# Minibinder variants against transthyretin-like protein 1

The target was transthyretin-like protein 1 from Caenorhabditis elegans.

Target sequence: GKIGRLQSVAVSGQLNCLGKPAVGVRIDLMESDNNGEETGIIDDNDFMGYTYTDSAGFFNMSGSEVEISGIEPYVNIFHKCNDGLSPCQRQLRVDIPKSATASGPAPNETFSIGTLELSSRKVIGERRSCAYRNLTQTS

Starting binder sequence: MEEEEKLKKKFLKKIKELFKEYGLEELFNKEYDDLVDMVYDEMDDIDPEEFLKSMKEMLEELKEKLKKQ

Predicted structure:
Amino acid sequence: GKIGRLQSVAVSGQLNCLGKPAVGVRIDLMESDNNGEETGIIDDNDFMGYTYTDSAGFFNMSGSEVEISGIEPYVNIFHKCNDGLSPCQRQLRVDIPKSATASGPAPNETFSIGTLELSSRKVIGERRSCAYRNLTQTS
Amino acid sequence: MEEEEKLKKKFLKKIKELFKEYGLEELFNKEYDDLVDMVYDEMDDIDPEEFLKSMKEMLEELKEKLKKQ
């Protein structure tokens, strides 16, 4: 079972592709144990939830996790913006500052990652991922 | 490294063969520069077998789309 204290985070943002709303983009809210003094009991990266951007390219989501140390949240954004004939998806990681986390099941504020344009190539913090090739495409 | 370069060239050849299998060699030739960039810049991030499986699925979908036209 999990040991620690309940902590939470909320995050929002707007995504564009080539200047237009990036609609239906999968966002995973994650928690990293790499910087949290891993004890070997807790998985390295916990999945806290997911959402998709709406017709205006907006997303808003929250999640909670029981952790011994402070949670270290981030989002993974999975998209094919400006991706041509490439298989799988571009996976962009955006870190959420620890100051946006809260004790308990719900944070007081939602952290905004701002407005991001997804079309740029060779972005730092981005990798190619086949994680949702089958799951996302079949839903 | 020279060994990594050799592996990426071999892999690009496998991708070309896969396009040929689906009757899409002209598309491979048209997209060659982008495919080379993708292989050389991005293949280290993913499992090659998963990449090829995803490419296969994409080509199957594209071929079905072209049949409907």
């Amino acid at each position: 079972g999990k040991i620690g204290r309940l902590q939470s985070v909320a995050v929002s943002g707007q995504l564009n592709c080539l200047g237009k709303p990036a609609v239906g983009v999968r966002i995973d809210l994650m928690e990293s144990d790499n910087n949290g003094e891993e004890t070997g009991i807790i998985d390295d990266n916990d999945f806290m939830g997911y959402t998709y951007t709406d017709s205006a390219g907006f997303f808003n989501m929250s999640g909670s996790e029981v952790e011994i140390s402070g949670i270290e949240p981030y989002v993974n954004i999975f998209h094919k913006c400006n991706d041509g004939l490439s298989p799988c998806q571009r996976q962009l990681r955006v870190d959420i500052p620890k100051s946006a986390t809260a004790s308990g099941p719900a944070p007081n504020e939602t952290f905004s990652i701002g407005t991001l344009e997804l079309s740029s190539r060779k972005v730092i913090g981005e990798r190619r991922s086949c994680a949702y090739r089958n799951l996302t495409q079949t839903s | 490294m020279e060994e990594e370069e050799k592996l990426k060239k071999k892999f690009l050849k496998k991708i070309k063969e896969l396009f040929k299998e689906y009757g899409l060699e002209e598309l491979f030739n048209k997209e060659y520069d982008d495919l080379v960039d993708m292989v050389y810049d991005e293949m280290d991030d993913i499992d090659p077998e998963e990449f090829l499986k995803s490419m296969k699925e994409m080509l199957e979908e594209l071929k079905e789309k072209l049949k409907k036209q």

None of these binders was made or assayed; all structures and binding effects were computed.

## Trial 1: p.Ser54Met

Binder Ser54, in helix 3, became methionine. The starting design had no reliable placement on the target, so the serine's contacts were unknown. Relative to the parent sequence, predicted binding deteriorated. The variant could not be placed reliably either, leaving no contacts to explain the decline, and it was dropped.

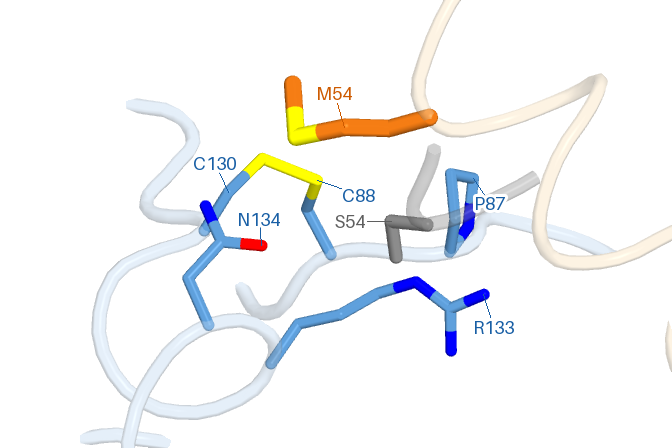
Mutation p.Ser54Met near target Pro87, Cys130 and Arg133, with the old side chain gray, the new one orange and target residues blue. Here and below, any dashes link polar atoms that lie close in one sampled model; only those that persist from model to model count as bonds in the text.

## Trial 2: p.Glu42Gln and p.Asp45Glu

Binder Glu42 in helix 2 became neutral glutamine, and loop residue Asp45 became the longer glutamate. Neither had assignable contacts beforehand. Put simply, the binder was predicted to stick about as before. Its placement remained uncertain, and the starting design stayed the parent sequence.

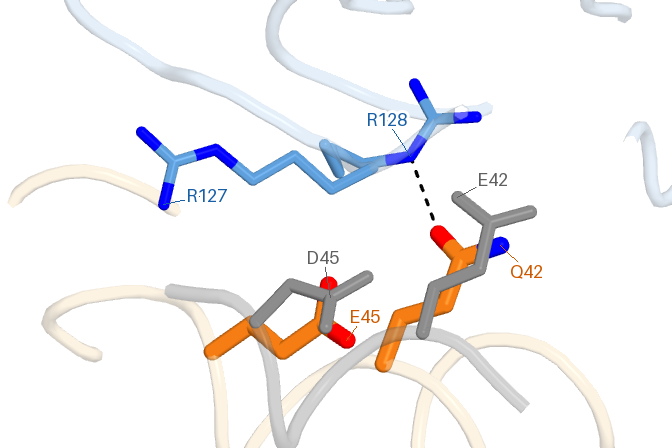
Mutations p.Glu42Gln and p.Asp45Glu with target Arg127 and Arg128.

## Trial 3: p.Leu35Tyr and p.Ser54Leu

Binder Leu35 in helix 2 became tyrosine and Ser54 in helix 3 became leucine; the old contacts of both were unknown. Modelled binding improved over the parent sequence.

A credible complex now emerged. Tyr35 lay against target Leu85 and hydrogen-bonded to its backbone, while Leu54 met target Pro87, Cys130 and Arg133. Together they may have anchored both helices to the target's loops, though this trial could not divide the credit. Both were carried forward.

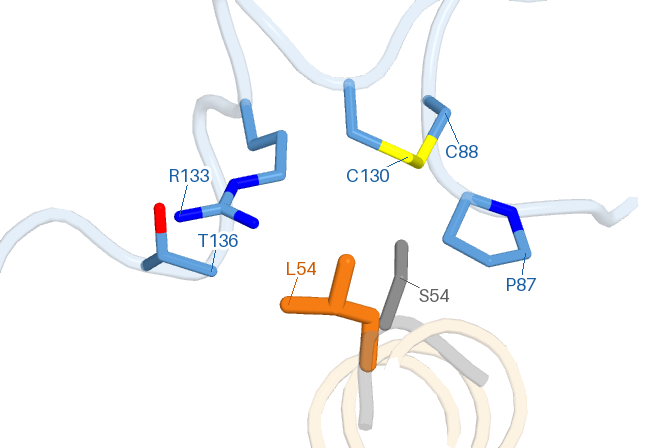
Mutation p.Ser54Leu with target Pro87, Cys88, Cys130 and Arg133.

## Trial 4: p.Ile46Val

Binder loop residue Ile46, which touched target Arg128 and Cys130, was shortened to valine. For this variant, the interface was predicted to bind about the same. Val46 lost target Cys130 but still reached Arg128, which binder Phe51 now touched too. The extra methyl group therefore seemed dispensable. The parent sequence kept Ile46.

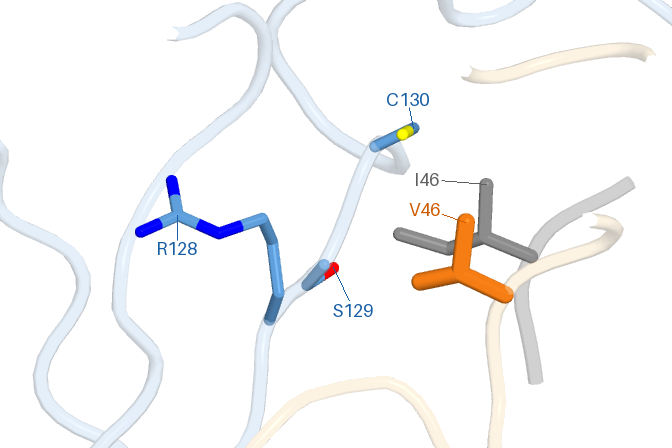
Mutation p.Ile46Val with target Arg128, Ser129 and Cys130.

## Trial 5: p.Met55Tyr

Binder Met55 in helix 3, which rested against target Ser86 and Pro87, became tyrosine. Computed affinity decreased relative to the parent sequence. The binder no longer had a dependable position on the target, perhaps because a rigid ring could not fit where flexible methionine had. Met55 was retained.

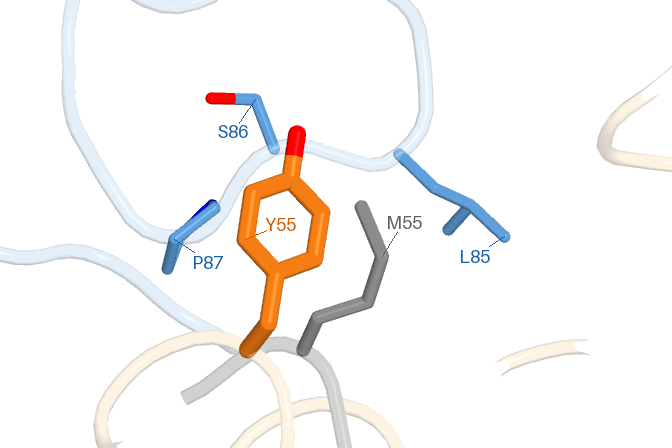
Mutation p.Met55Tyr with target Leu85, Ser86 and Pro87.

## Trial 6: p.Asp34Ser

Binder Asp34 in helix 2 only grazed target Arg121. Introducing serine there gave no appreciable shift in predicted binding. Ser34 hydrogen-bonded to target Asp83, Arg121 and the backbone of Gly84, while binder Asp41 gained a salt bridge to target Lys122. These polar bonds may have done little more than replace bonds to water. The mutation was not kept.

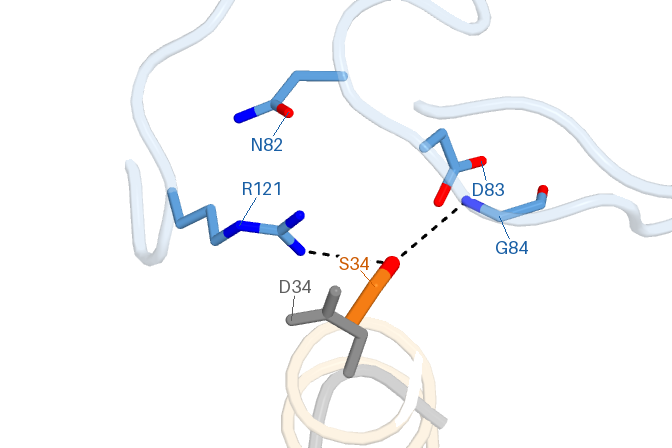
Mutation p.Asp34Ser with target Asn82, Asp83, Gly84 and Arg121.

## Trial 7: p.Asp34Ile

The same binder Asp34, in marginal contact with target Arg121, next became isoleucine. Relative to the parent sequence, predicted binding improved.

Ile34 packed against target Asp83. Binder Glu31 gained contact with target Gly84 and a hydrogen bond to the Leu85 backbone, and binder Asp37 formed a salt bridge with target Arg121. Serine had also removed the negative charge, without benefit, so the added nonpolar surface was the likelier cause. Ile34 joined the parent sequence.

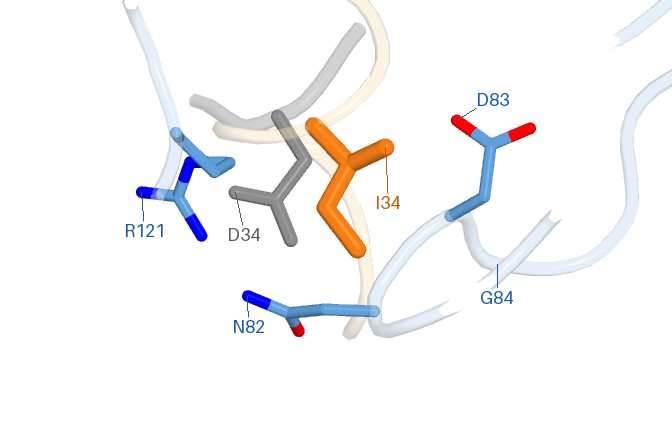
Mutation p.Asp34Ile with target Asn82, Asp83, Gly84 and Arg121.

## Trial 8: p.Glu31Asn and p.Met55Val

Binder Glu31 in helix 2, which touched target Gly84 and hydrogen-bonded to the Leu85 backbone, became asparagine. Binder Met55, then against target Pro87, became valine. In short, the prediction was that this binder probably stuck less tightly.

Asn31 kept the hydrogen bond and Val55 still met target Pro87, but binder Phe19 and Tyr35 lost their packing against target Leu85. Poorer cover of that leucine may have mattered, although Asn31 now touched it. Neither mutation could be blamed alone, and neither was kept.

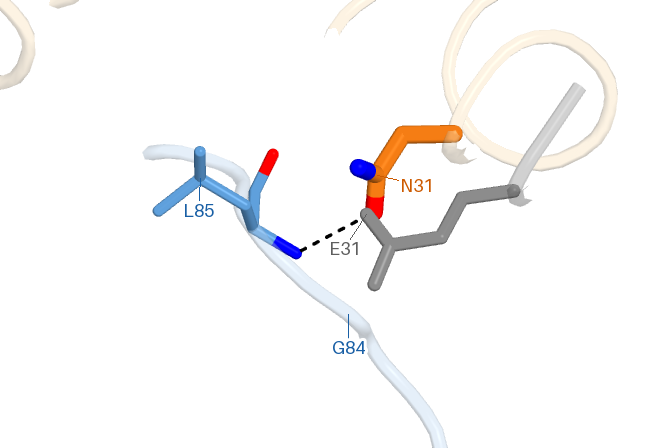
Mutation p.Glu31Asn with target Gly84 and Leu85.

## Trial 9: p.Tyr35Leu and p.Ile46Val

Binder Tyr35, which held target Leu85 through packing and a hydrogen bond to its backbone, reverted to leucine. Binder Ile46, beside target Arg128, became valine. Modelled binding deteriorated sharply versus the parent sequence.

Leu35 scarcely reached target Leu85, whereas Val46 maintained its contact. Because p.Ile46Val alone had been neutral in an earlier parent sequence, losing tyrosine's reach and hydroxyl group was the likely cause. Both mutations were discarded.

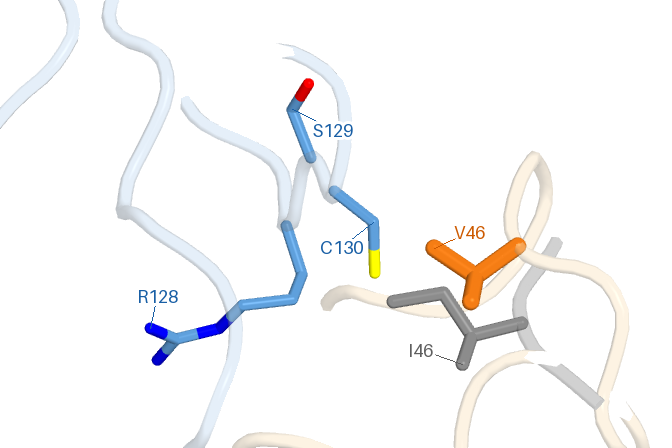
Mutation p.Ile46Val beside target Arg128, Ser129 and Cys130.

## Trial 10: p.Glu31Trp

Binder Glu31, still touching target Gly84 and bonded to the Leu85 backbone, became tryptophan. For this variant, the interface was predicted to bind better.

Trp31 gave up the hydrogen bond and lay across target Gly84 and Leu85. Glycine leaves the backbone accessible to a flat ring, and covering it along with the neighbouring leucine plausibly outweighed the lost bond. Meanwhile, the salt bridge to target Arg121 passed from binder Asp37 to Glu42. Trp31 was carried forward.

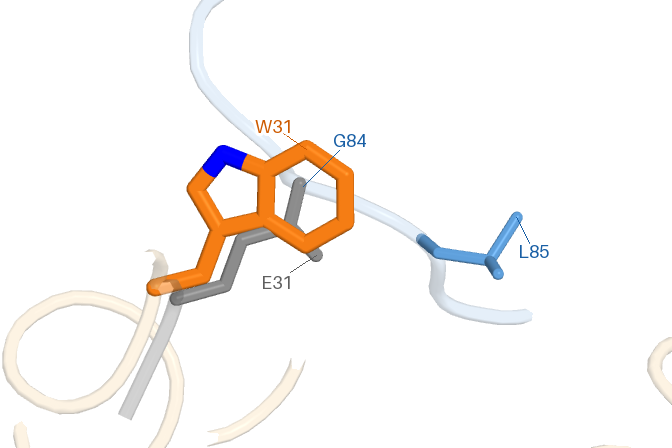
Mutation p.Glu31Trp with target Gly84 and Leu85.

## Trial 11: p.Asp37Tyr

Binder Asp37 in helix 2, which sat against target Arg121 and Lys122, became tyrosine. Computed affinity decreased greatly relative to the parent sequence, and no trustworthy bound arrangement remained. A small acidic residue probably suited these positively charged neighbours better than a bulky neutral ring. Asp37 stayed.

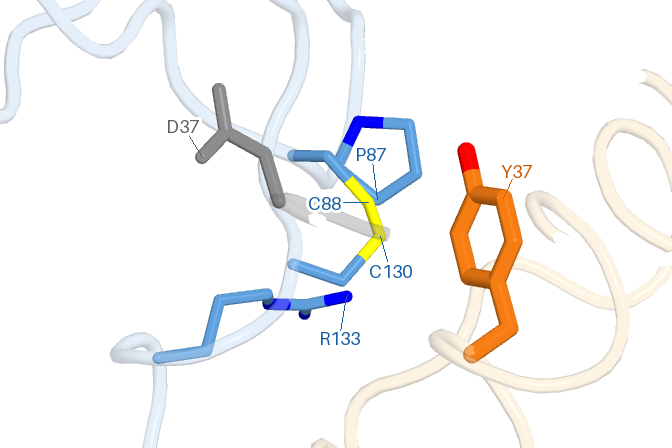
Mutation p.Asp37Tyr, with the old binder overlaid on the new pose, near target Pro87, Cys88, Cys130 and Arg133.

## Trial 12: p.Met38Tyr

Binder Met38 in helix 2 contacted target Ser86 and Arg128. Introducing tyrosine brought a steep decline in predicted binding. The variant's position was too uncertain to assign contacts. Methionine had spanned two segments of the target, in a space that may have been too tight for a ring. The parent sequence was unchanged.

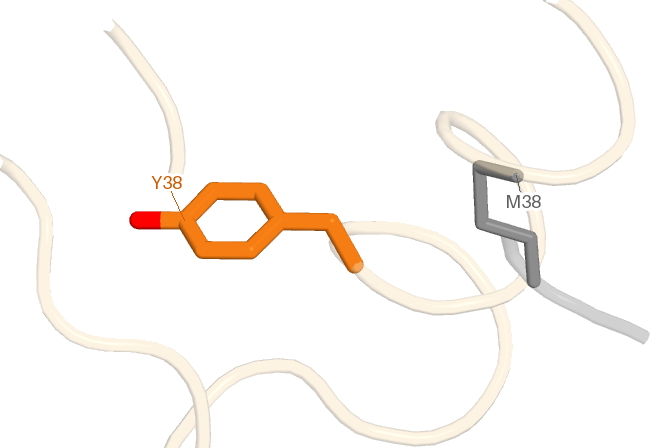
Mutation p.Met38Tyr, with the old binder overlaid on the new pose and no target residue near enough to draw.

## Trial 13: p.Trp31Phe

Binder Trp31, which covered target Gly84 and Leu85, became phenylalanine. Relative to the parent sequence, predicted binding deteriorated. Phe31 touched target Gly84 but no longer Leu85, suggesting that tryptophan's larger ring system was needed to cover both. Trp31 was retained.

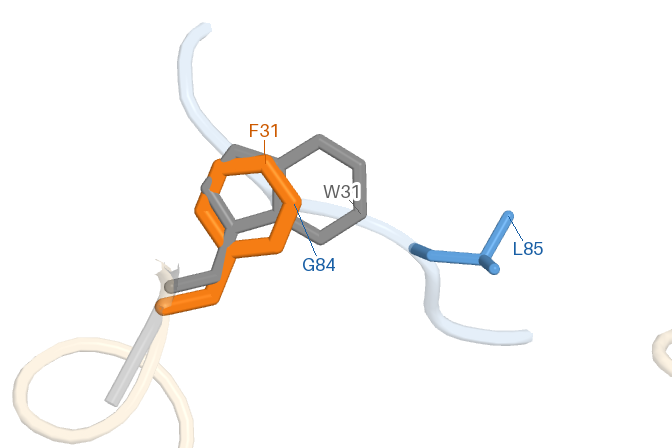
Mutation p.Trp31Phe with target Gly84 and Leu85.

## Trial 14: p.Asp37Tyr and p.Phe51Met

Binder Asp37, beside target Arg121 and Lys122, became tyrosine, while binder Phe51 in helix 3, against target Pro87 and Arg128, became methionine. Put simply, the binder was predicted to stick far less tightly. It could not be positioned with confidence. Since p.Asp37Tyr alone had done likewise, the effect of p.Phe51Met remained unknown, beyond providing no rescue. Neither was kept.

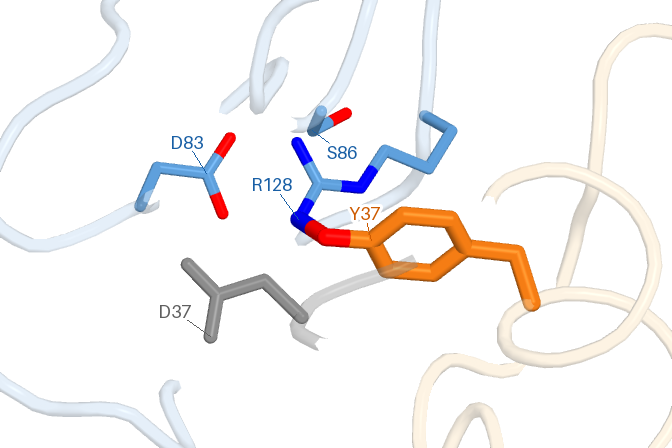
Mutation p.Asp37Tyr, with the old binder overlaid on the new pose, near target Asp83, Ser86 and Arg128.

## Trial 15: p.Leu54Phe

Binder Leu54, which touched target Pro87, Cys130 and Arg133, became phenylalanine. Modelled binding deteriorated versus the parent sequence.

Phe54 kept target Pro87 and Cys130 but exchanged Arg133 for Cys88 and Asn134, and binder Glu42 lost its salt bridge to target Arg121. Methionine had also fared poorly here in the starting design, so the site may have preferred leucine's compact, branched shape. Leu54 stayed.

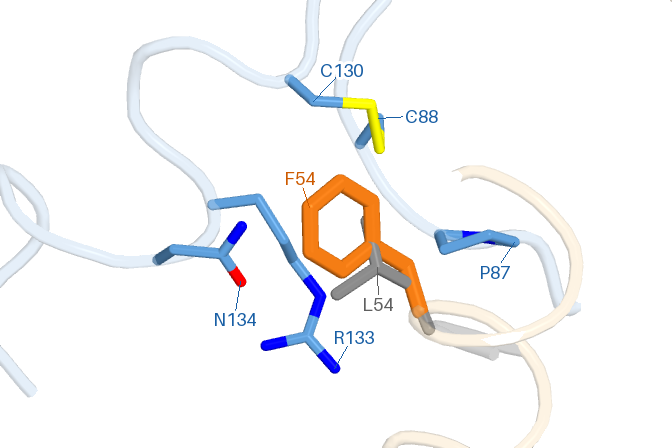
Mutation p.Leu54Phe with target Pro87, Cys88, Cys130, Arg133 and Asn134.

## Trial 16: p.Met38Tyr and p.Leu62Phe

Binder Met38, against target Ser86 and Arg128, became tyrosine, and binder Leu62 in helix 3, which just brushed target Leu85, became phenylalanine. For this variant, the interface was predicted to bind far worse. No convincing complex formed in the model. The result resembled that of p.Met38Tyr alone and so said little about position 62. Both mutations were dropped.

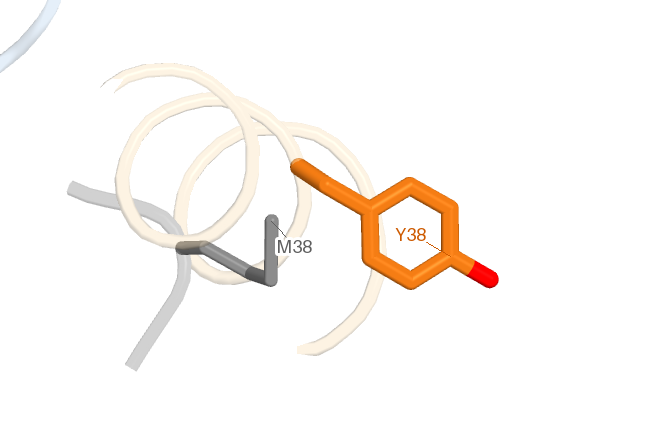
Mutation p.Met38Tyr, with the old binder superposed on the new pose and no target residue within drawing distance.

## Trial 17: p.Met58Phe

Binder Met58 in helix 3, which lay along target Leu85, Ser86 and Pro87, became phenylalanine. Computed affinity fell far below that of the parent sequence.

Phe58 kept those contacts and added target Leu135, and binder Glu57 gained a salt bridge to target Arg133, while binder Met38 lost target Ser86. The ring may have disturbed nearby packing, but the contacts did not explain so large a decline. Met58 was retained.

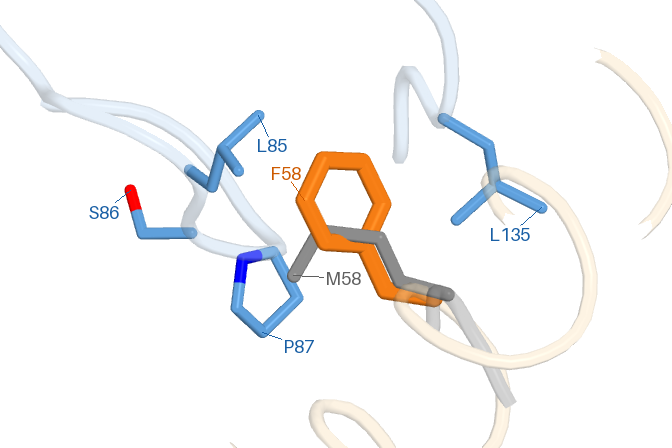
Mutation p.Met58Phe with target Leu85, Ser86, Pro87 and Leu135.

## Final design: p.Glu31Trp, p.Asp34Ile, p.Leu35Tyr and p.Ser54Leu

The best design was the one from trial 10. It was predicted to bind far better than the start, with moderate confidence in the modelled interface.

Final binder sequence: MEEEEKLKKKFLKKIKELFKEYGLEELFNKWYDIYVDMVYDEMDDIDPEEFLKLMKEMLEELKEKLKKQ

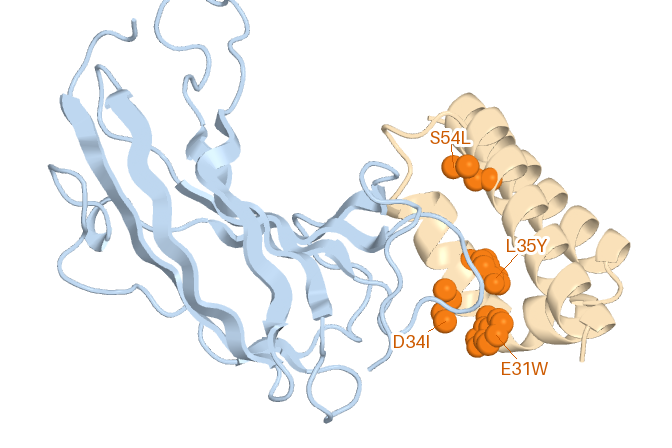
The whole final complex, with the target pale blue, the binder pale orange and side chains that differ from the start as orange spheres.

The predictions favored a binder that covered the target's loop from Asn82 to Pro87 with closely fitted, largely nonpolar side chains. On binder helix 2, this meant a broad tryptophan ring at 31, hydrophobic isoleucine at 34, and tyrosine at 35 to reach the backbone of target Leu85. On helix 3, leucine was preferred at 54, joining binder Phe51 around target Pro87. Flexible methionines suited binder positions 38, 55 and 58.

Acidic binder residues faced the target's basic patch. Binder Asp37 lay against target Arg121 and Lys122, binder Glu42 paired with target Arg121 and Arg128, and binder Asp45 paired with target Arg127. The need for Glu42 and Asp45 remained unsettled, since they were changed only in the starting design.

The predictions disfavored the aromatic replacements tried at binder positions 37, 38, 54, 55 and 58, a smaller ring at 31 and, most likely, loss of the tyrosine at 35. Added hydrogen bonds or contacts did not by themselves signal better predicted binding.